Researcher: The target is a Fis family transcriptional regulator from Burkholderiaceae, possibly just one domain: MSKRRRHRGRPARETGALPSVIRFSRGAELQLQLVPHVELEKLRDGTATEESWHTLAFRINVGQMLAQQHFAHAGDVLDAMARGVVAVAEVGKRFRRVGRFGCTGDEFRAIGAALTLTDDMQEATTRRQQLHATQTVYALATQRGAAATGELLPTRHA

The starting binder is a nanobody: EVQLQESGGGLVQAGGSLRLSCAASGRTSSILGMGWFRQAPGKEREFVAEIRRFSGKTYYADSVKGRFTISRDNAKNTVYLQMNSLKPEDTAVYYCAARDLSSGRYAYWGQGTQVTVSS

Modelled complex:
């Protein structure tokens, strides 16, 4: 499989990426799942922008909120989300220091796992729960001036 | 760390049915989803089906949609692939695979079980 073709950000064939059979009556939530995965690939291939990073940071914070609100009994879920939060925050810190977006292999995997987990949690929660989590992230961002950071929620402390 | 053990493969006549099982053991809390791949002689390994950990949402390759059903028993850490209306083209080694929670990728693989569909 030659990925050298750099096709238009298509989801990888081997992944559990969203199926091509997407019901447009729920299209907005499926589009919310697809876009962050595309932005993550841009971190790896060197084409990410500040908007790419904000998209990833916002999605990961929503996933962290869903995990804390509805999956807190699963410590491995909280750990995986925390690793994703730390990874996206480190990408942002590095950009502020050296002026370029990029990620390590470990950061790419942690963010990717967190995005996939967020997708699964979204599918396992109600629309009201999803909206509430999203609104909470927005509220925290406004309160903290979160344009300065991609880490809006506390990470799990060991 | 995670071990996957397939069972249920064998020889079946075209049009018949077969059910594969995959039991996960070890650090099963590290699994984000489980699924099946297959590899026919001379061909590349291809995706067959997946089931996600929390939602239970299922995904299928177009070639098996409507004929195969993936399901799971969370109490047993086991996933199943019910294969109906089998065709000679379904002949392959079937591999169970599990997504690792820390990487989001298929990091764990079983040894494979042979499915042979005769005319």
């Amino acid at each position: 499989m030659s990925k050298r073709r750099r096709h238009r950000g298509r989801p990888a064939r081997e992944t559990g990426a969203l199926p091509s059979v997407i019901r447009f009556s729920r299209g907005a939530e499926l589009q919310l799942q697809l876009v962050p995965h595309v932005e993550l690939e841009k971190l790896r291939d060197g084409t990410a922008t500040e908007e790419s990073w904000h998209t990833l940071a916002f999605r990961i914070n929503v996933g962290q909120m869903l995990a804390q609100q509805h999956f807190a009994h699963a410590g491995d879920v909280l750990d995986a989300m925390a690793r994703g939060v730390v990874a996206v925050a480190e990408v942002g810190k590095r950009f502020r220091r050296v002026g370029r977006f990029g990620c390590t292999g470990d950061e790419f995997r942690a963010i990717g796992a967190a995005l996939t987990l967020t997708d699964d949690m979204q599918e396992a929660t109600t629309r009201r729960q999803q909206l509430h989590a999203t609104q909470t992230v927005y509220a925290l961002a406004t309160q903290r001036g979160a344009a300065a950071t991609g880490e809006l929620l506390p990470t799990r402390h060991a | 760390e995670v071990q996957l053990q397939e069972s249920g493969g064998g020889l079946v006549q075209a049009g018949g049915s077969l059910r594969l099982s995959c039991a996960a053991s070890g650090r099963t809390s590290s699994i984000l989803g489980m699924g099946w791949f297959r590899q026919a002689p001379g061909k590349e390994r291809e995706f067959v089906a997946e089931i996600r950990r929390f939602s239970g949402k299922t995904y299928y390759a177009d070639s098996v949609k409507g004929r195969f059903t993936i399901s799971r028993d969370n109490a047993k850490n086991t996933v199943y692939l019910q294969m109906n209306s089998l065709k000679p083209e379904d002949t392959a080694v079937y591999y169970c695979a599990a997504r690792d929670l820390s990487s989001g990728r298929y990091a764990y693989w079983g040894q494979g079980t042979q499915v042979t569909v005769s005319s």

Where does it sit?

Modeller: On a mostly helical site, where target F71, V77, A80 and L117 offer nonpolar surface among acidic D76, D120 and E123 and basic R83 and R109. Numbering is sequential along each chain, not by an antibody scheme. All structures and outcomes here are computed, with no binding measurements involved. Each design is compared with the template, the best so far.

Researcher: Is R52N+K57Y a downgrade from the starting template?

Modeller: Yes, a large predicted downgrade. In CDR2, R52 rests against target D120, and K57 forms a salt bridge with target E123. The variant has no reliable pose. Removing positive charge beside an acidic patch may be the cause, but the mutations cannot be judged separately.

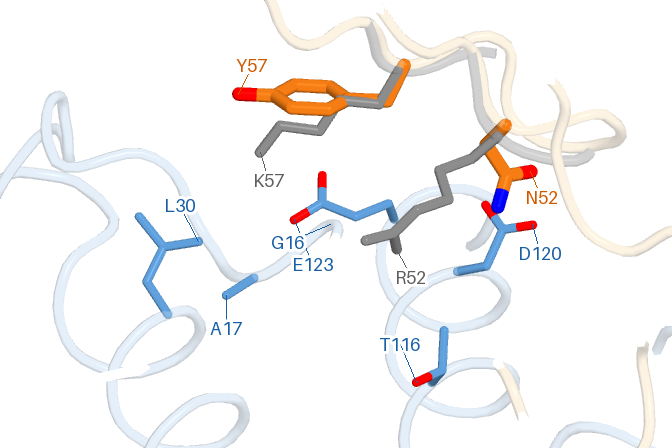
R52N+K57Y laid onto the template's pose, with old side chains gray, new ones orange and target residues, including T116, D120 and E123, blue. These views use one predicted model apiece and draw its polar contacts as dashes; the text counts only contacts that most of the models share.

Researcher: Does E50L+R52T strengthen, weaken or preserve binding?

Modeller: It weakens it greatly, by this estimate. E50 in CDR2 has no lasting target contact, whereas R52 lies against target D120. The variant cannot be placed with confidence, and either mutation could contribute.

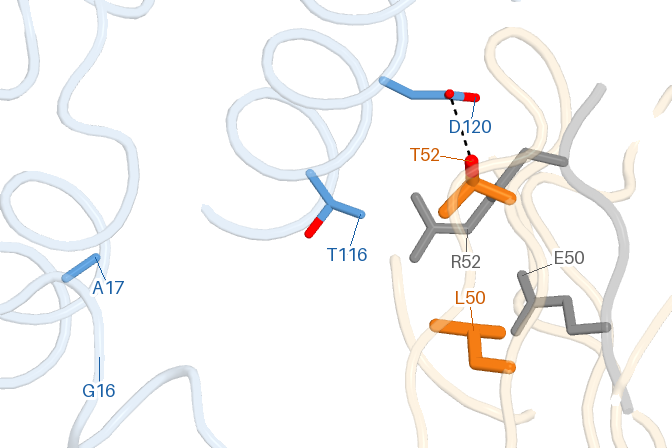
E50L+R52T, shown with target G16, A17, T116 and D120.

Researcher: Does R52V alone improve binding?

Modeller: No, predicted binding declines sharply, and the pose is uncertain. Here replacing R52 is enough to do the damage. Asparagine, threonine and valine all lack arginine's reach and charge, which probably suit target D120.

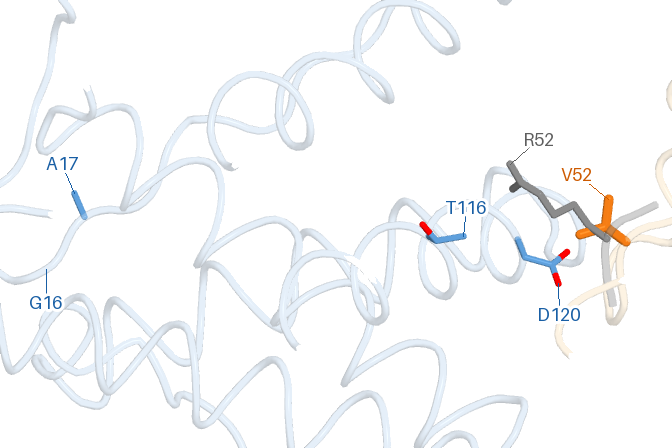
R52V, shown with target G16, A17, T116 and D120.

Researcher: Should L32K be considered a downgrade?

Modeller: Yes, a severe one in the prediction. L32 in CDR1 nestles against target T116 and L117, and with lysine no dependable pose emerges. Burying a charge on that largely nonpolar surface is likely to be costly.

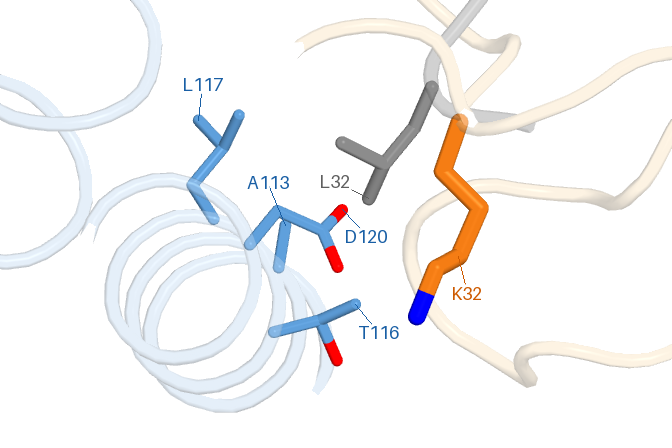
L32K, shown with target A113, T116, L117 and D120.

Researcher: What is your estimate of binding with S55N+R99G?

Modeller: Much weaker, as modelled. S55 in CDR2 hydrogen-bonds to target D120, including a backbone bond, and fits against target E123 and A124. R99 in CDR3 makes no consistent contact. The variant's placement is unresolved: asparagine may crowd the serine's niche, or glycine may loosen CDR3.

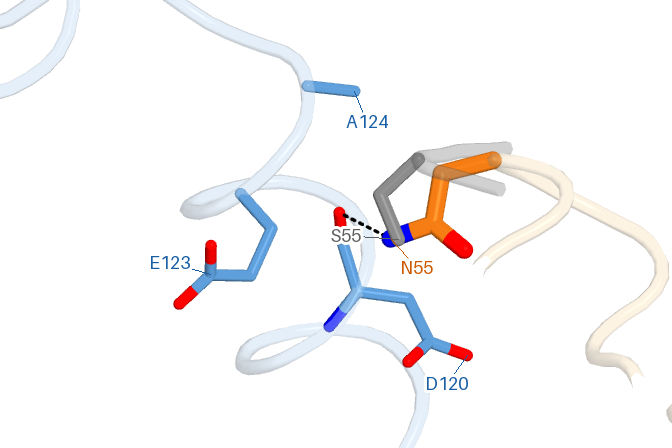
S55N, shown with target D120, E123 and A124.

Researcher: Does F54L+L101I bind better than the template?

Modeller: Yes, predicted binding improves. In CDR2, L54 keeps the phenylalanine's contacts with target F71, V77 and D120, including the backbone hydrogen bond to D120, but gives up L117. In CDR3, I101 still meets target D76 and L117 while trading A80 for V77. The reshaped hydrophobic pair may fit this patch better, though neither earns individual credit. Both enter the template.

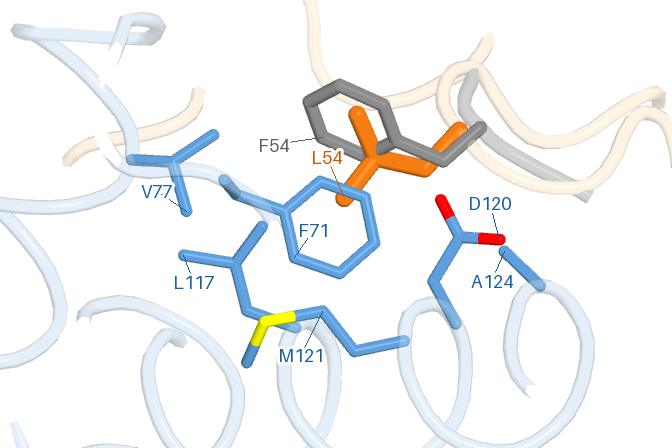
F54L, shown with target F71, V77, L117 and D120.

Researcher: Is S29K+S55V a step down from that template?

Modeller: Yes, a long step down by prediction, with no trustworthy pose. S29 in CDR1 only grazes target D76. Valine at binder position 55 lacks a hydroxyl to offer target D120, which makes it the likelier culprit, although it is not tested alone.

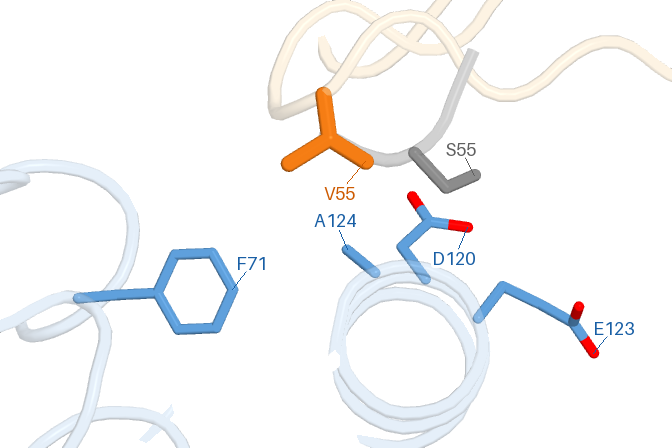
S55V, shown with target F71, D120, E123 and A124.

Researcher: Would L32F strengthen, weaken or preserve binding?

Modeller: Weaken it considerably, by this estimate. Phenylalanine retains the leucine's contacts with target T116 and L117 and adds D120, but binder S103 loses its contact with target R109. The larger ring may disturb how the nanobody sits, outweighing the added contact.

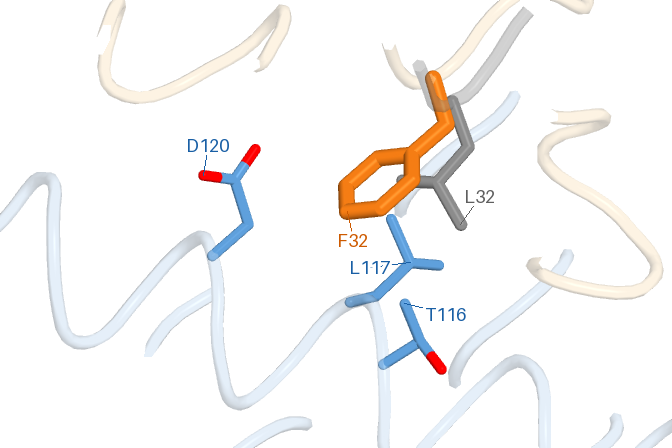
L32F, shown with target T116, L117 and D120.

Researcher: Is binding improved with R53P+S103V?

Modeller: No, it is expected to fall steeply. R53 in CDR2 forms a salt bridge with target D76 in the starting design, but in this template merely brushes target V77 and D120. S103 in CDR3 touches target R109. The variant has no clear pose. Proline could distort CDR2 next to its hydrogen bonds, and valine may suit the target arginine less than polar serine does.

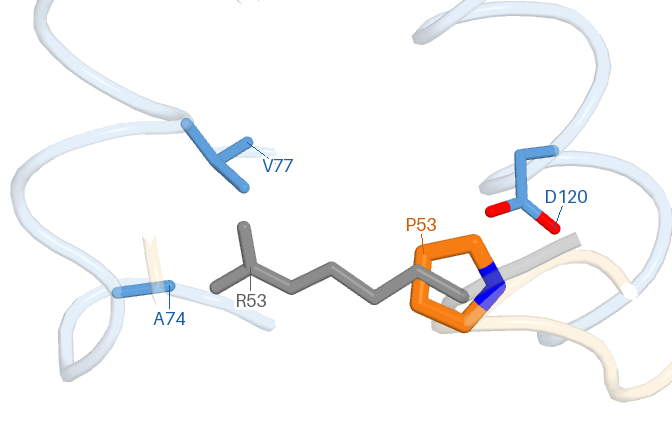
R53P, shown with target A74, V77 and D120.

Researcher: Does S55F+I101V count as a downgrade?

Modeller: Yes, a major computed downgrade, without a credible pose. A bulky ring replaces the serine bonded to target D120, while valine shortens the side chain lying on target D76, V77 and L117. Crowding at one position and looser packing at the other are both plausible.

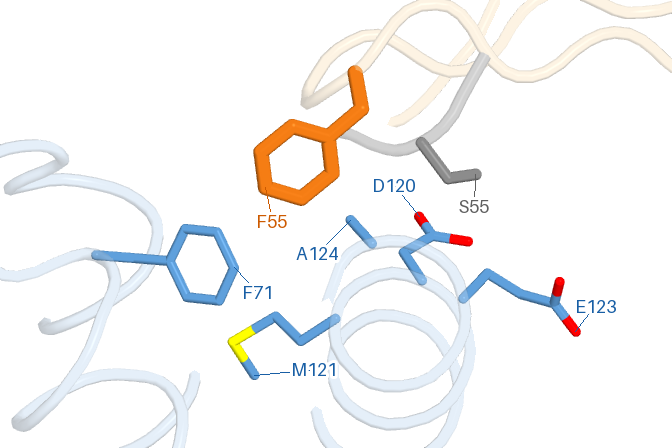
S55F, shown with target F71, D120, M121, E123 and A124.

Researcher: Which way do you expect I31T to move binding?

Modeller: It strengthens it, by this estimate. Neither isoleucine nor threonine at this CDR1 position holds a steady target contact, so direct interactions do not explain the gain. Neighbouring binder L32 now also reaches target A113, perhaps through a small loop adjustment. I31T joins the template.

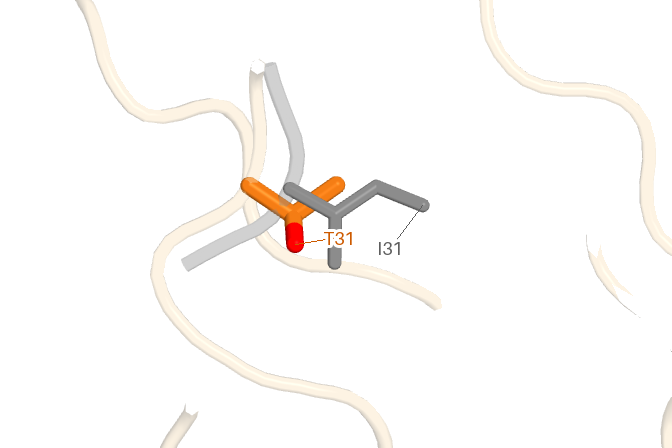
I31T, with no target residue close enough to be drawn.

Researcher: On this updated template, does S55F+I101V improve binding?

Modeller: No, predicted binding again drops heavily, and no pose is convincing. In the template, S55 still bonds to target D120, and I101 touches target A80 as well as D76, V77 and L117. I31T does not rescue the pair.

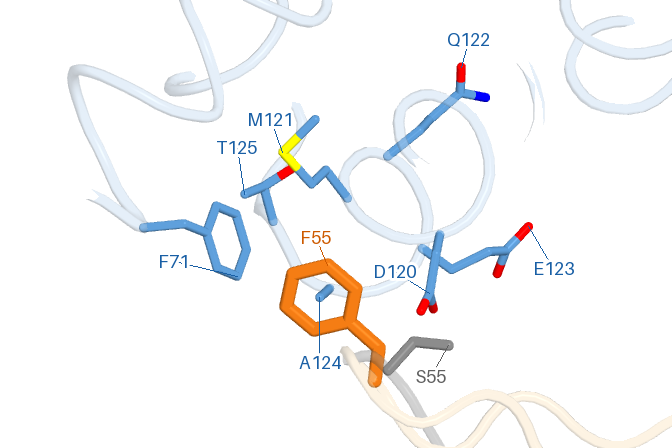
S55F laid onto the template's pose, shown with target F71, D120, E123 and A124.

Researcher: Should we regard G56T as a downgrade?

Modeller: Yes, a predicted downgrade, though milder than the earlier ones. G56 in CDR2 just skims target D120, and threonine makes no stable contact. That explains little, but the loop may need a backbone shape that glycine adopts more easily.

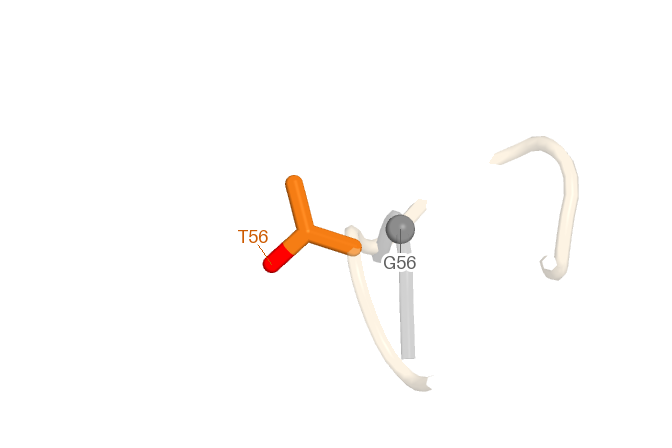
G56T, with the old binder laid onto the new pose and no target residue close enough to be drawn.

Researcher: Does L32Y+S102N leave binding stronger, weaker or unchanged?

Modeller: Far weaker, as modelled, and the pose shifts. Where L32 covers target A113, T116 and L117, tyrosine keeps only T116. S102 in CDR3 hydrogen-bonds to target R83, whereas asparagine only grazes target R109 and A113. Binder R53 also loses a backbone hydrogen bond to target D120, and binder I101 and S103 leave target A80 and R109, respectively. The result echoes L32F, suggesting that rings fit poorly there, but S102N may share the blame.

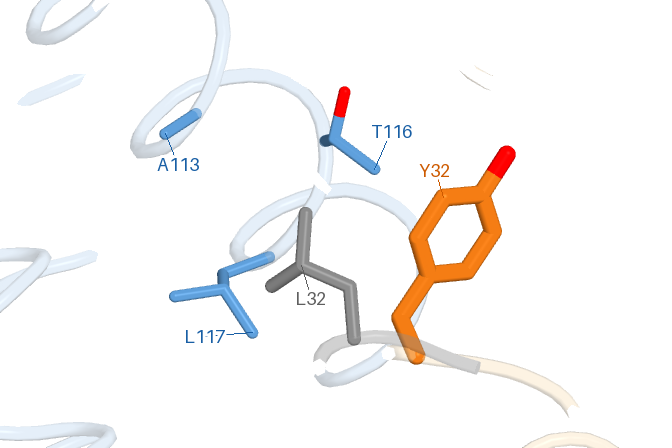
L32Y, shown with target A113, T116 and L117.

Researcher: Compared with the template, does R105E+Y108H improve binding?

Modeller: Yes, computed binding improves. In CDR3, R105 lies against target R109, putting like charges close together. Glutamate keeps the contact and should remove the repulsion, although no salt bridge is seen. Binder position 108 has no persistent contact as tyrosine or histidine. Charge relief is the natural inference, but R105E is not isolated. Both mutations are kept.

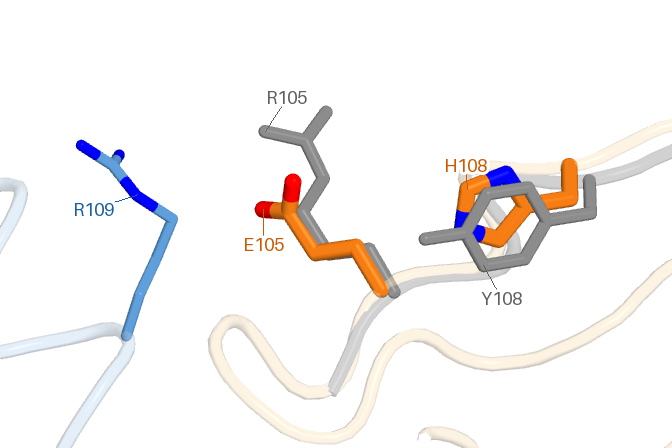
R105E+Y108H, shown with target R109.

Researcher: Which design is best overall?

Modeller: I31T+F54L+L101I+R105E+Y108H, which has a confidently modelled interface and is predicted to bind far better than the start: EVQLQESGGGLVQAGGSLRLSCAASGRTSSTLGMGWFRQAPGKEREFVAEIRRLSGKTYYADSVKGRFTISRDNAKNTVYLQMNSLKPEDTAVYYCAARDISSGEYAHWGQGTQVTVSS

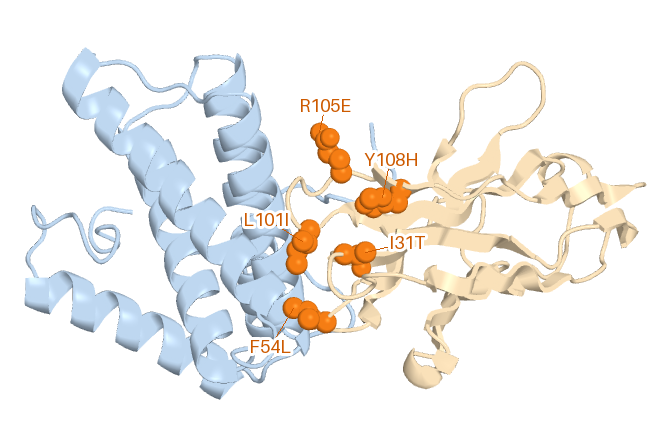
The final complex, with the target pale blue, the binder pale orange and side chains that differ from the start as orange spheres.

Researcher: What does this target want from a binder?

Modeller: The predictions favor aliphatic side chains on its nonpolar surface: binder L32 against target A113, T116 and L117, binder L54 against target F71 and V77, and binder I101 against target V77, A80 and L117.

Around target D120, they favor a long, positive R52 and a small, hydrogen-bonding S55 in the binder, with glycine at 56. In the best design, binder R53 forms a salt bridge with target D76, and binder K57 rests on target E123. On the basic side, binder S102 bonds to target R83, while polar S103 and acidic E105 meet target R109.

They disfavor shortening binder R52, putting lysine or an aromatic ring at 32, and threonine at 56. With less certainty, because those mutations come in pairs, they also argue against enlarging S55, placing proline at 53 or leaving a positive charge at 105 facing target R109.